The target, a protein-tyrosine phosphatase family protein from an unclassified Defluviimonas, has this sequence: MFDDIRPERVMSDYFGPTGFFWLVPGLLGGAARPGLGAPMERDLAALARVGARLLVTLTEEWEPDVQAIESQGMASLYVPVPDRMPPSVEQMIMICREVERRLEAGQAVVHHCHAGKGRTGTALVAQLIWRGLPPAEALAVARQRNPRWVESAEQEDFLERFGAVVSQMRP

The starting binder is a nanobody: EVQLVESGGGLVQAGGSLRLFCAASGFTFRLYPMAWLRQAPGKRREWVALIFEDGSPFYADSVKDRFTISRDNAKNTVSLQMNSLKPEDTAIYFCARARRAQYDLWGQGTQVTVSS

Backbone model:
Amino acid sequence: MFDDIRPERVMSDYFGPTGFFWLVPGLLGGAARPGLGAPMERDLAALARVGARLLVTLTEEWEPDVQAIESQGMASLYVPVPDRMPPSVEQMIMICREVERRLEAGQAVVHHCHAGKGRTGTALVAQLIWRGLPPAEALAVARQRNPRWVESAEQEDFLERFGAVVSQMRP
Amino acid sequence: EVQLVESGGGLVQAGGSLRLFCAASGFTFRLYPMAWLRQAPGKRREWVALIFEDGSPFYADSVKDRFTISRDNAKNTVSLQMNSLKPEDTAIYFCARARRAQYDLWGQGTQVTVSS
Repeated sequence: MFDDIRPERVMSDYFGPTGFFWLVPGLLGGAARPGLGAPMERDLAALARVGARLLVTLTEEWEPDVQAIESQGMASLYVPVPDRMPPSVEQMIMICREVERRLEAGQAVVHHCHAGKGRTGTALVAQLIWRGLPPAEALAVARQRNPRWVESAEQEDFLERFGAVVSQMRP
Repeated sequence: EVQLVESGGGLVQAGGSLRLFCAASGFTFRLYPMAWLRQAPGKRREWVALIFEDGSPFYADSVKDRFTISRDNAKNTVSLQMNSLKPEDTAIYFCARARRAQYDLWGQGTQVTVSS
């Protein structure tokens, strides 16, 4: 098989945040909050080592340590979202534009919230919708990688609304 | 001039195999996810398989481990290898481009009929 699976096998060596999965191998992934089960610097170094260049933090209850993230060669994007809720449409458009710029440049992006499931999954599925997929397929595709992504009805309902917004947007 | 053209459909016995082929033209193929969907008589069209620009494949649970989607960005083609076919796989199969949260370009469809 090809080497895009290797970051996940390296993560099985327990040096990065829990719940790390690539949705798109080597480019787009999700994880739990750095620093929960190991020192912050170790978790951030592990994310950088698997290739992340942008870390998107989706927690309103926890602000990212931007200097620590940047010391590992990653950029930080902070978009606070209440737990179990989706971001606003405006927040998600801003995330999708920045993430897509990174992906087009071949730079990997990792999203995180607290557990790496609800808010992280919502942003990941929304990025697939932004990249072209209809909402139902985007959700199904994401859940084949991690069945725990997207936790609440509010998050699921948002993804349908986001699809409608994206379908009506001009390039 | 922007089009998807499917081929490879036909009649096959249960347990058999069939390969569908989709040729794309008139757009920058390598930039888009591509999908196969199917519609059985009296049923809604359903997603079968999807392949991202980088070749990462995904499958509906009903076809997982039996079907293989692949793409060749140099030749602008998407293929669907269908093995261990069942009568339930009988449907019109469509190739589609995913763009802007919808399938915005479709092939004409090719009939696959699996006899018992």

Residues are numbered sequentially along each chain, without an antibody numbering scheme. The target's site includes a loop at G132 to P134, helical residues such as R131, E137, V141 and Q144, and the C-terminal stretch from G163 to P171. All structures and binding effects here are model predictions, and experiments might disagree. Each mutant is made from the best design so far, called the baseline, and compared with it.

Problem: What does P33->V + R99->S do? Binder P33, in CDR1, packs on target L133, and R99, in CDR3, shares a backbone hydrogen bond with target G132.

Solution: The mutant ranks better and becomes the baseline. V33 and S99 keep those same contacts, which leaves the gain unexplained.

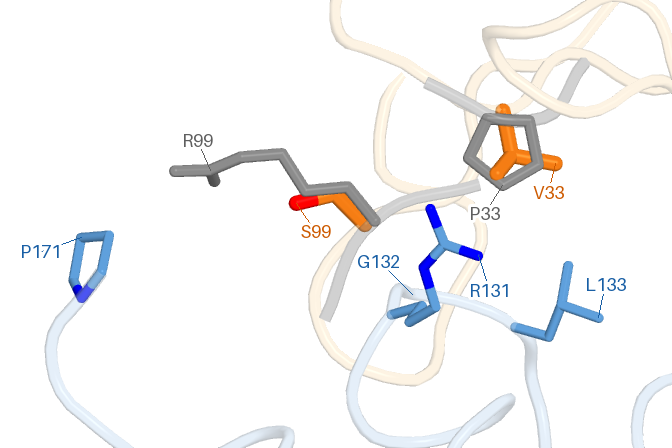
P33->V + R99->S near target R131, G132 and L133, with old side chains gray, new ones orange and target residues blue. The close-ups each come from a single predicted structure, whose polar contacts are dashed; the text counts only contacts that most of the models share.

Problem: How does P57->S + A101->S fare? P57, in CDR2, grazes target R145. A101, in CDR3, bonds backbone to backbone with target G132 and packs on G163 and V166.

Solution: The predicted effect is negative. S57 still grazes R145. S101 adds a hydrogen bond to the G163 backbone but loses V166, and binder S99 loses its bond to G132. A hydroxyl may suit this spot less than a methyl does.

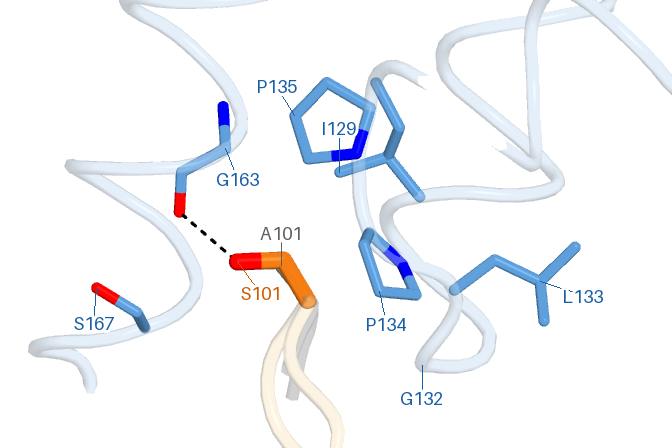
A101->S near target G132, G163 and S167.

Problem: What follows from G55->E + Y103->S? G55, in CDR2, has no lasting target contact. Y103, in CDR3, packs on target P134 and E137 and hydrogen-bonds to E137.

Solution: The mutant ranks far worse, with no reliable binding pose. Serine has a hydroxyl but lacks tyrosine's ring and reach, a plausible cause, though E55 may contribute.

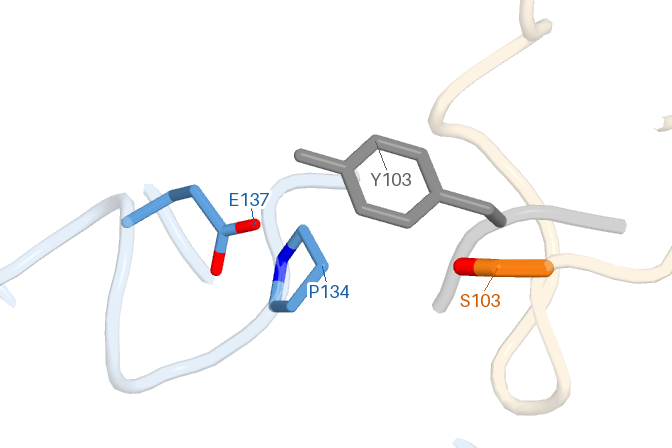
Y103->S near target P134 and E137, overlaid on the baseline pose.

Problem: What about S56->Y + R100->H? S56, in CDR2, makes no steady contact, and R100, in CDR3, only brushes target G132 and C-terminal residues, including S167 and P171.

Solution: The pair is predicted to be neutral and is not kept. Y56 hydrogen-bonds to target R6 and packs on P25, while H100 packs on target S167 and P171 and bonds to the M169 backbone. Added contacts need not improve a design.

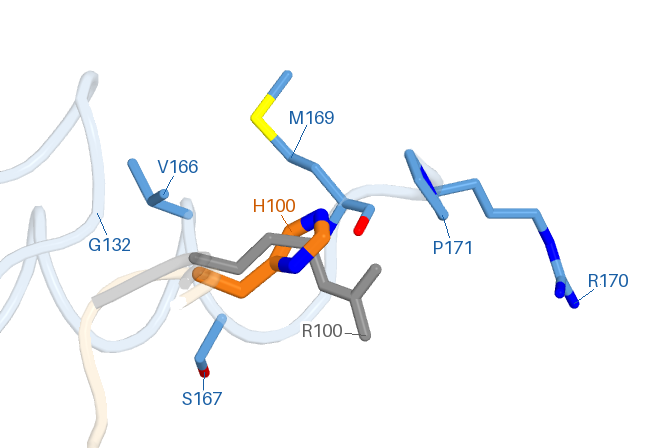
R100->H near target S167, M169 and P171.

Problem: Where does G55->R + F58->I rank? G55 has no steady partner, while F58, in CDR2, packs on target V141 and R145.

Solution: It is far inferior by the score. R55 merely grazes target M1, and I58 keeps V141 but loses R145. Although binder D61 gains contact with target Q144, isoleucine probably cannot cover the surface that the ring spans.

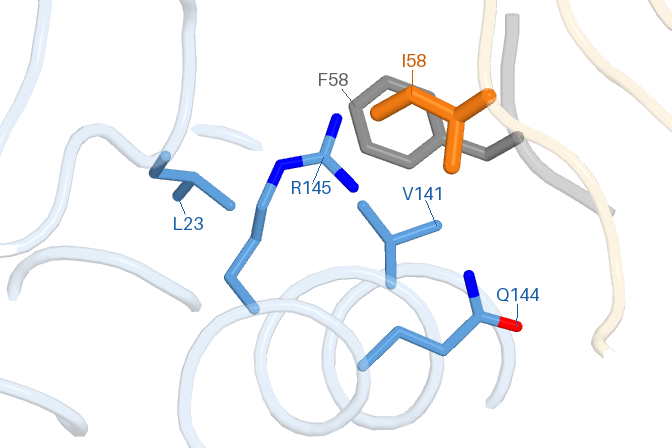
F58->I near target V141, Q144 and R145.

Problem: What comes of D54->G + G55->V? D54, in CDR2, lightly touches target V24, and G55 has no regular contact.

Solution: The ranking is about the same, so the baseline stays. G54 makes no steady contact, and V55 packs on V24. Gains elsewhere, including binder F52 on target R131, may be offset by losses such as binder E53's salt bridge to R131.

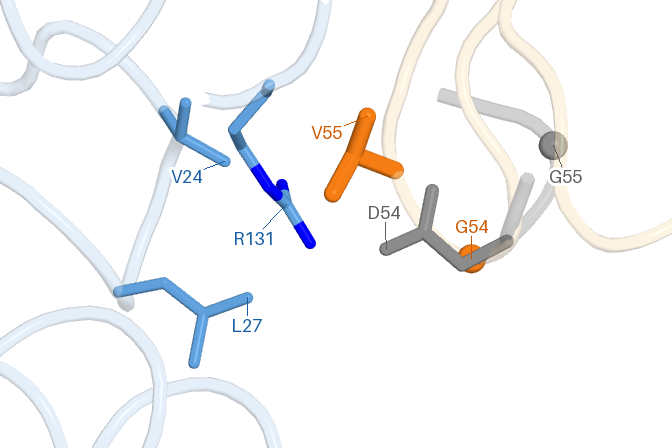
D54->G + G55->V near target V24, L27 and R131, with the baseline overlaid on the mutant's pose.

Problem: How does S56->K + Y103->D compare? S56 has no steady partner, and Y103 lies against target P134 and E137.

Solution: The pair is predicted to be strongly deleterious, and the model cannot place the binder with confidence. Aspartate removes the ring and would put a negative charge near acidic E137, a likely problem whatever K56 does.

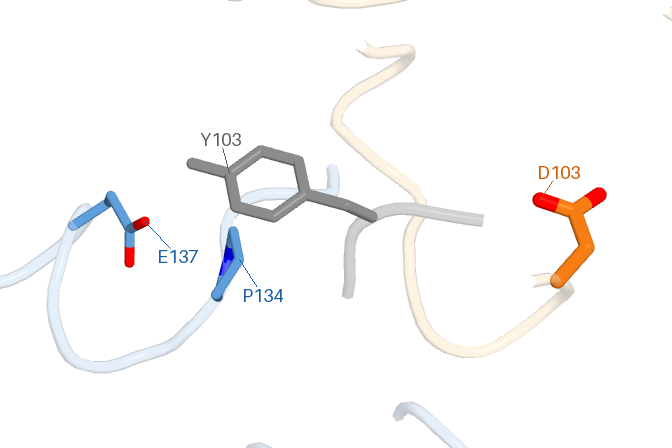
Y103->D near target P134 and E137, overlaid on the baseline pose.

Problem: What happens with A98->V + A101->L in CDR3? A98 skims target G132 and L133, while A101 bonds to the G132 backbone and packs on G163 and V166.

Solution: The predicted effect is strongly negative, and the pose shifts. V98 packs on target P134. L101 reaches target S167 but loses the backbone bond to G132. The larger side chains probably push CDR3 out of its close fit.

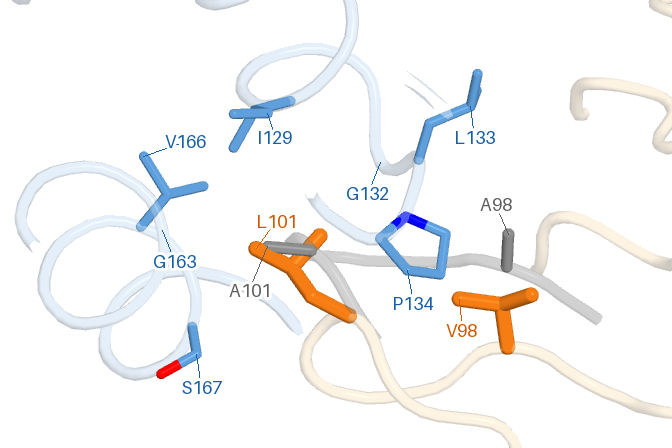
A98->V + A101->L near target G132, P134, G163 and V166.

Problem: What does Q102->K + Y103->N do? Q102, in CDR3, brushes target G132, P134 and S167, and Y103 rests on target P134 and E137.

Solution: The mutant ranks far worse, and its pose is uncertain. Asparagine can form hydrogen bonds but probably cannot replace the ring's packing. The effect of K102 is not separable.

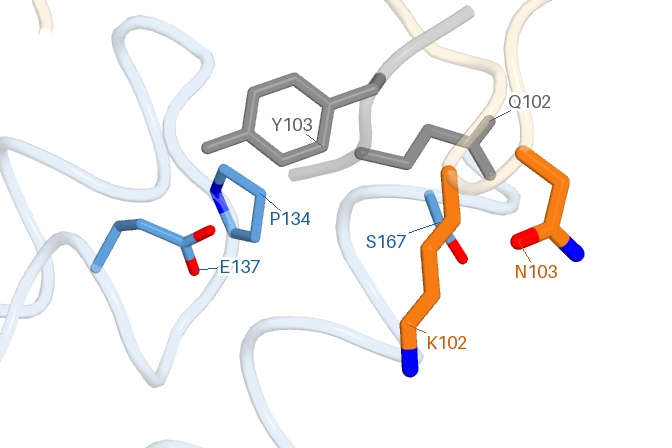
Q102->K + Y103->N near target P134, E137 and S167, overlaid on the baseline pose.

Problem: How does S56->M + R100->I turn out? S56 lacks a steady contact, and R100 lightly touches the target's C-terminal stretch.

Solution: The edits are predicted to destabilize the complex greatly, leaving no dependable pose. The weak original contacts do not explain this. Branched, nonpolar isoleucine may suit position 100 poorly, but M56 could also be responsible.

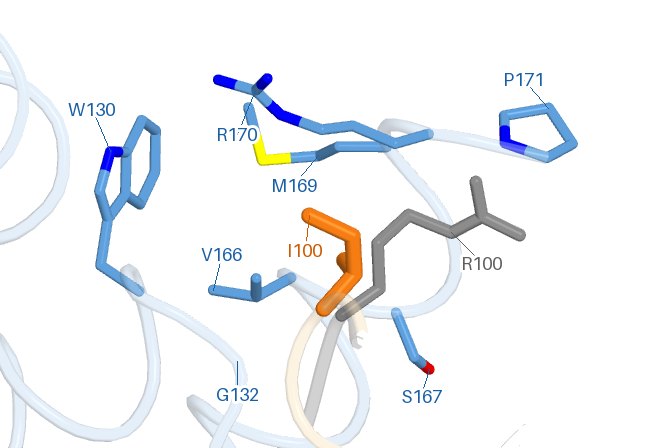
R100->I near target S167, M169 and P171.

Problem: What is the effect of P57->I + Q102->N? P57 grazes target R145, and Q102 skims target G132, P134 and S167.

Solution: The pair is predicted to be beneficial and joins the baseline. I57 still only grazes R145, but N102 forms a backbone hydrogen bond with G132. Binder D54 gains a salt bridge to target R131, F52 packs on R131 and W47 on target Q144, while V33 and L50 lose some packing. Either edit may help the loops settle.

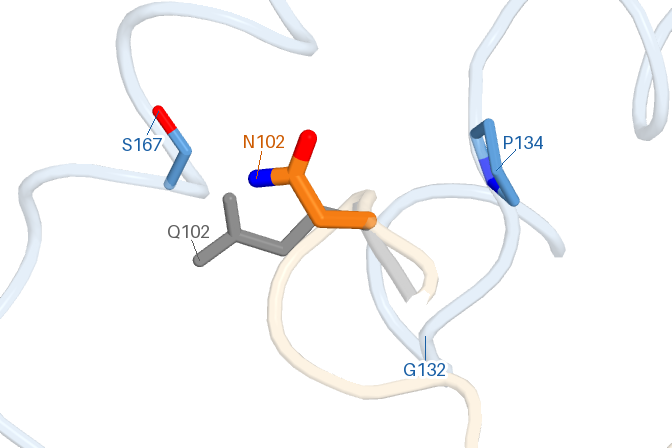
Q102->N near target G132, P134 and S167.

Problem: Where does S99->D + R100->K land? S99 bonds to the backbone of target G132, and R100 now packs on target P171.

Solution: The ranking is essentially unchanged, and neither edit is kept. D99 retains the bond, which uses only main-chain atoms. K100 keeps P171 and bonds to the target's M169 backbone, so lysine seems an adequate substitute.

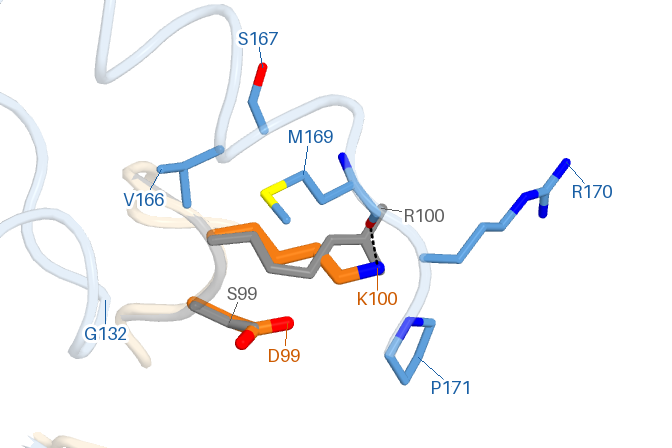
S99->D + R100->K near target G132, M169 and P171.

Problem: What about V33->E + R100->K? V33 now sits in light contact with target R131 and L133, and R100 rests on target P171.

Solution: This mutant is far inferior by the score and has no trustworthy pose. Since K100 is tolerated alongside D99, suspicion falls on E33, which would place a charge beside hydrophobic L133.

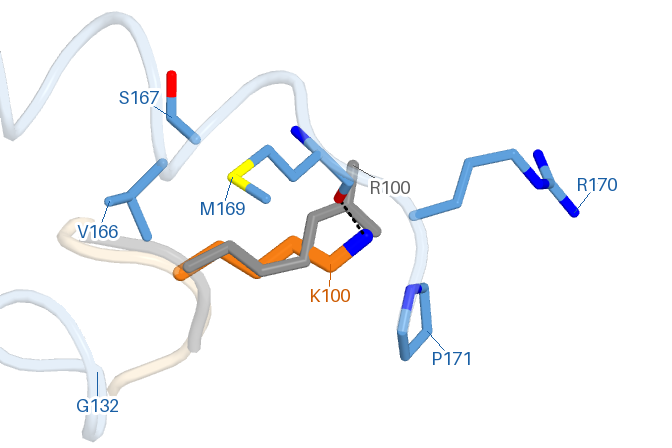
R100->K near target S167, M169 and P171.

Problem: How does S56->R + Y103->V do? S56 now grazes target V24, and Y103 packs on target P134 and E137, hydrogen-bonding to the latter.

Solution: It ranks far worse, with no settled pose. Valine is hydrophobic but short and has no hydroxyl, so greasiness alone is probably not enough at 103. R56 may add to the loss.

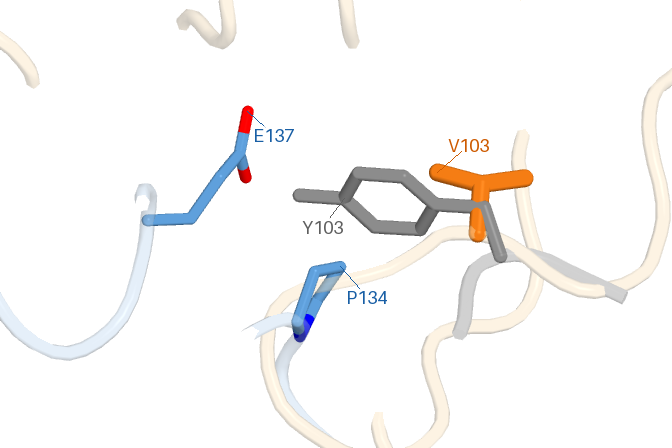
Y103->V near target P134 and E137, overlaid on the baseline pose.

Problem: What results from I57->M + Y103->Q? I57 brushes target R145, and Y103 covers target P134 and E137.

Solution: The predicted effect is strongly negative, and the binder's placement is unreliable. Every tyrosine replacement so far ends this way despite different partner edits, which suggests that the ring anchors CDR3.

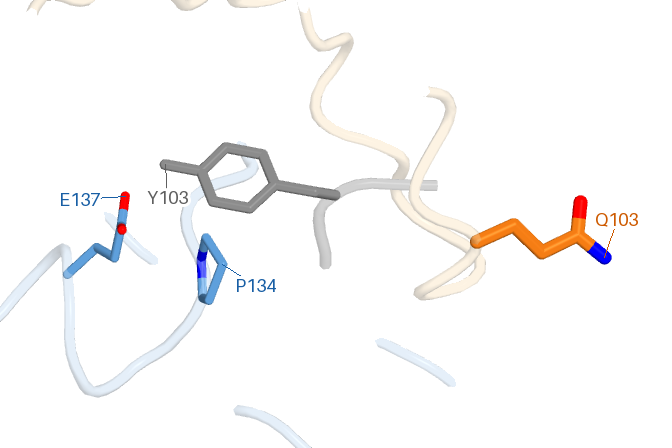
Y103->Q near target P134 and E137, overlaid on the baseline pose.

Problem: How does Y59->W + R100->Y compare? Y59, in CDR2, hydrogen-bonds through its backbone to target Q144, and R100 packs on target P171.

Solution: The mutant is inferior by the score. Y100 packs broadly on target V166, M169, R170 and P171, but W59 only grazes Q144. The lost hydrogen bond may outweigh the added packing.

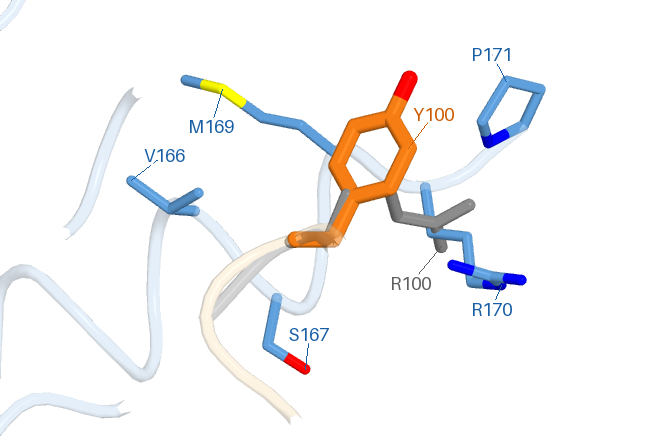
R100->Y near target V166, M169, R170 and P171.

Problem: What does L50->Y + S56->I do in CDR2? L50 packs on target L133, and S56 grazes target V24.

Solution: The pair is predicted to stabilize the complex and is carried forward. Y50 spans target L133, E137 and V141, and I56 packs on V24. Binder F58 trades target R145 for V24 and L128, while N102 loses its bond to target G132. Fuller coverage of this largely hydrophobic surface probably explains the gain, though neither edit is tested alone.

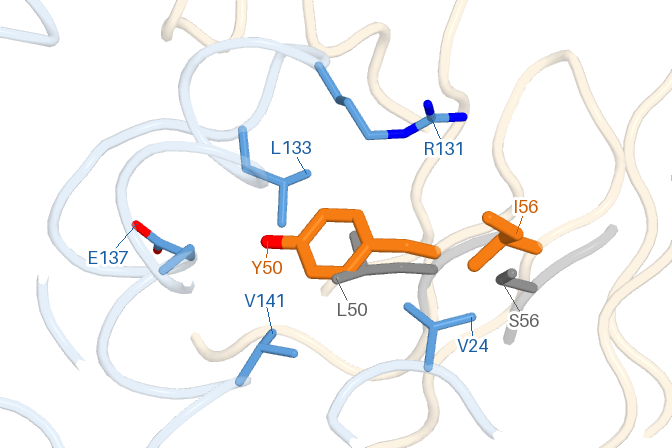
L50->Y + S56->I near target V24, L133, E137 and V141.

Problem: What follows from F58->I + R100->L? F58 now packs on target L23, V24, L128 and V141. R100 packs on target S167 and bonds to its backbone.

Solution: The mutant ranks far worse. I58 keeps only V141, and L100 packs on S167 and target P171 without the hydrogen bond. Binder E53 also loses its salt bridge to target R131. Both mutants with I58 do badly, pointing to the missing ring, although L100 may contribute.

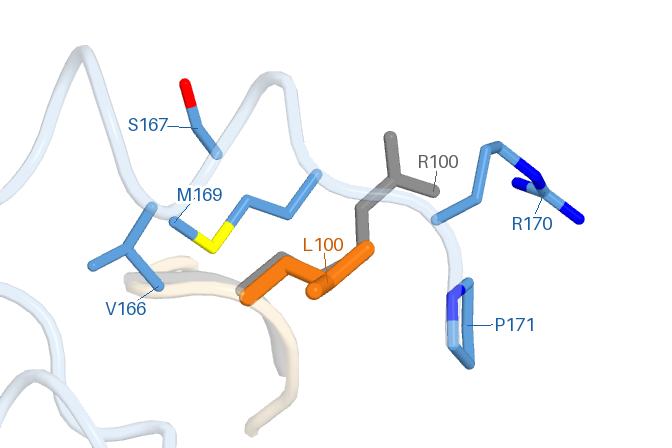
R100->L near target S167 and P171.

The best design carries P33->V + L50->Y + S56->I + P57->I + R99->S + Q102->N. It ranks far better than the start, and its predicted interface is confident: EVQLVESGGGLVQAGGSLRLFCAASGFTFRLYVMAWLRQAPGKRREWVAYIFEDGIIFYADSVKDRFTISRDNAKNTVSLQMNSLKPEDTAIYFCARASRANYDLWGQGTQVTVSS

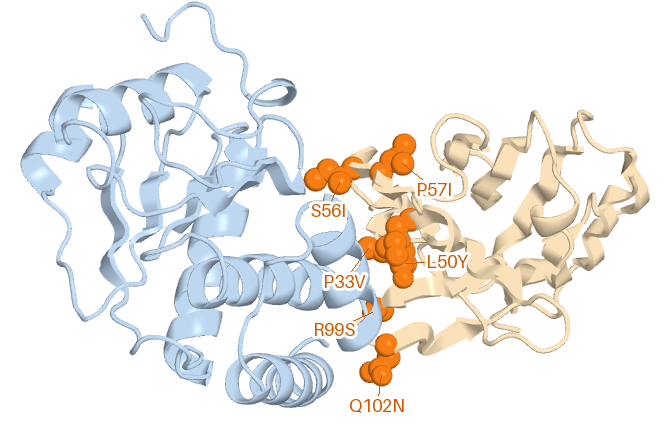
The final complex, with the target pale blue, the binder pale orange and side chains that differ from the start as orange spheres.

The predictions favor a binder that covers this target's hydrophobic surface with aromatic side chains: Y50 across target L133, E137 and V141, F58 against L23, V24, L128 and V141, and Y103 on P134 and E137. Binder W47, F52 and I56 extend that packing. Acidic binder residues at 53 and 54 pair with target R131, and binder Y59 and D61 hydrogen-bond to target Q144. In CDR3, the backbones of 99 and 101 hold target G132, with alanine favored at 101 and arginine, lysine or histidine tolerated at 100.

Because the edits come in pairs, the cautions are inferences. The predictions argue against removing the binder's rings at 58 or 103, enlarging 98 and 101 together, putting glutamate at 33, or placing a branched, nonpolar side chain at 100.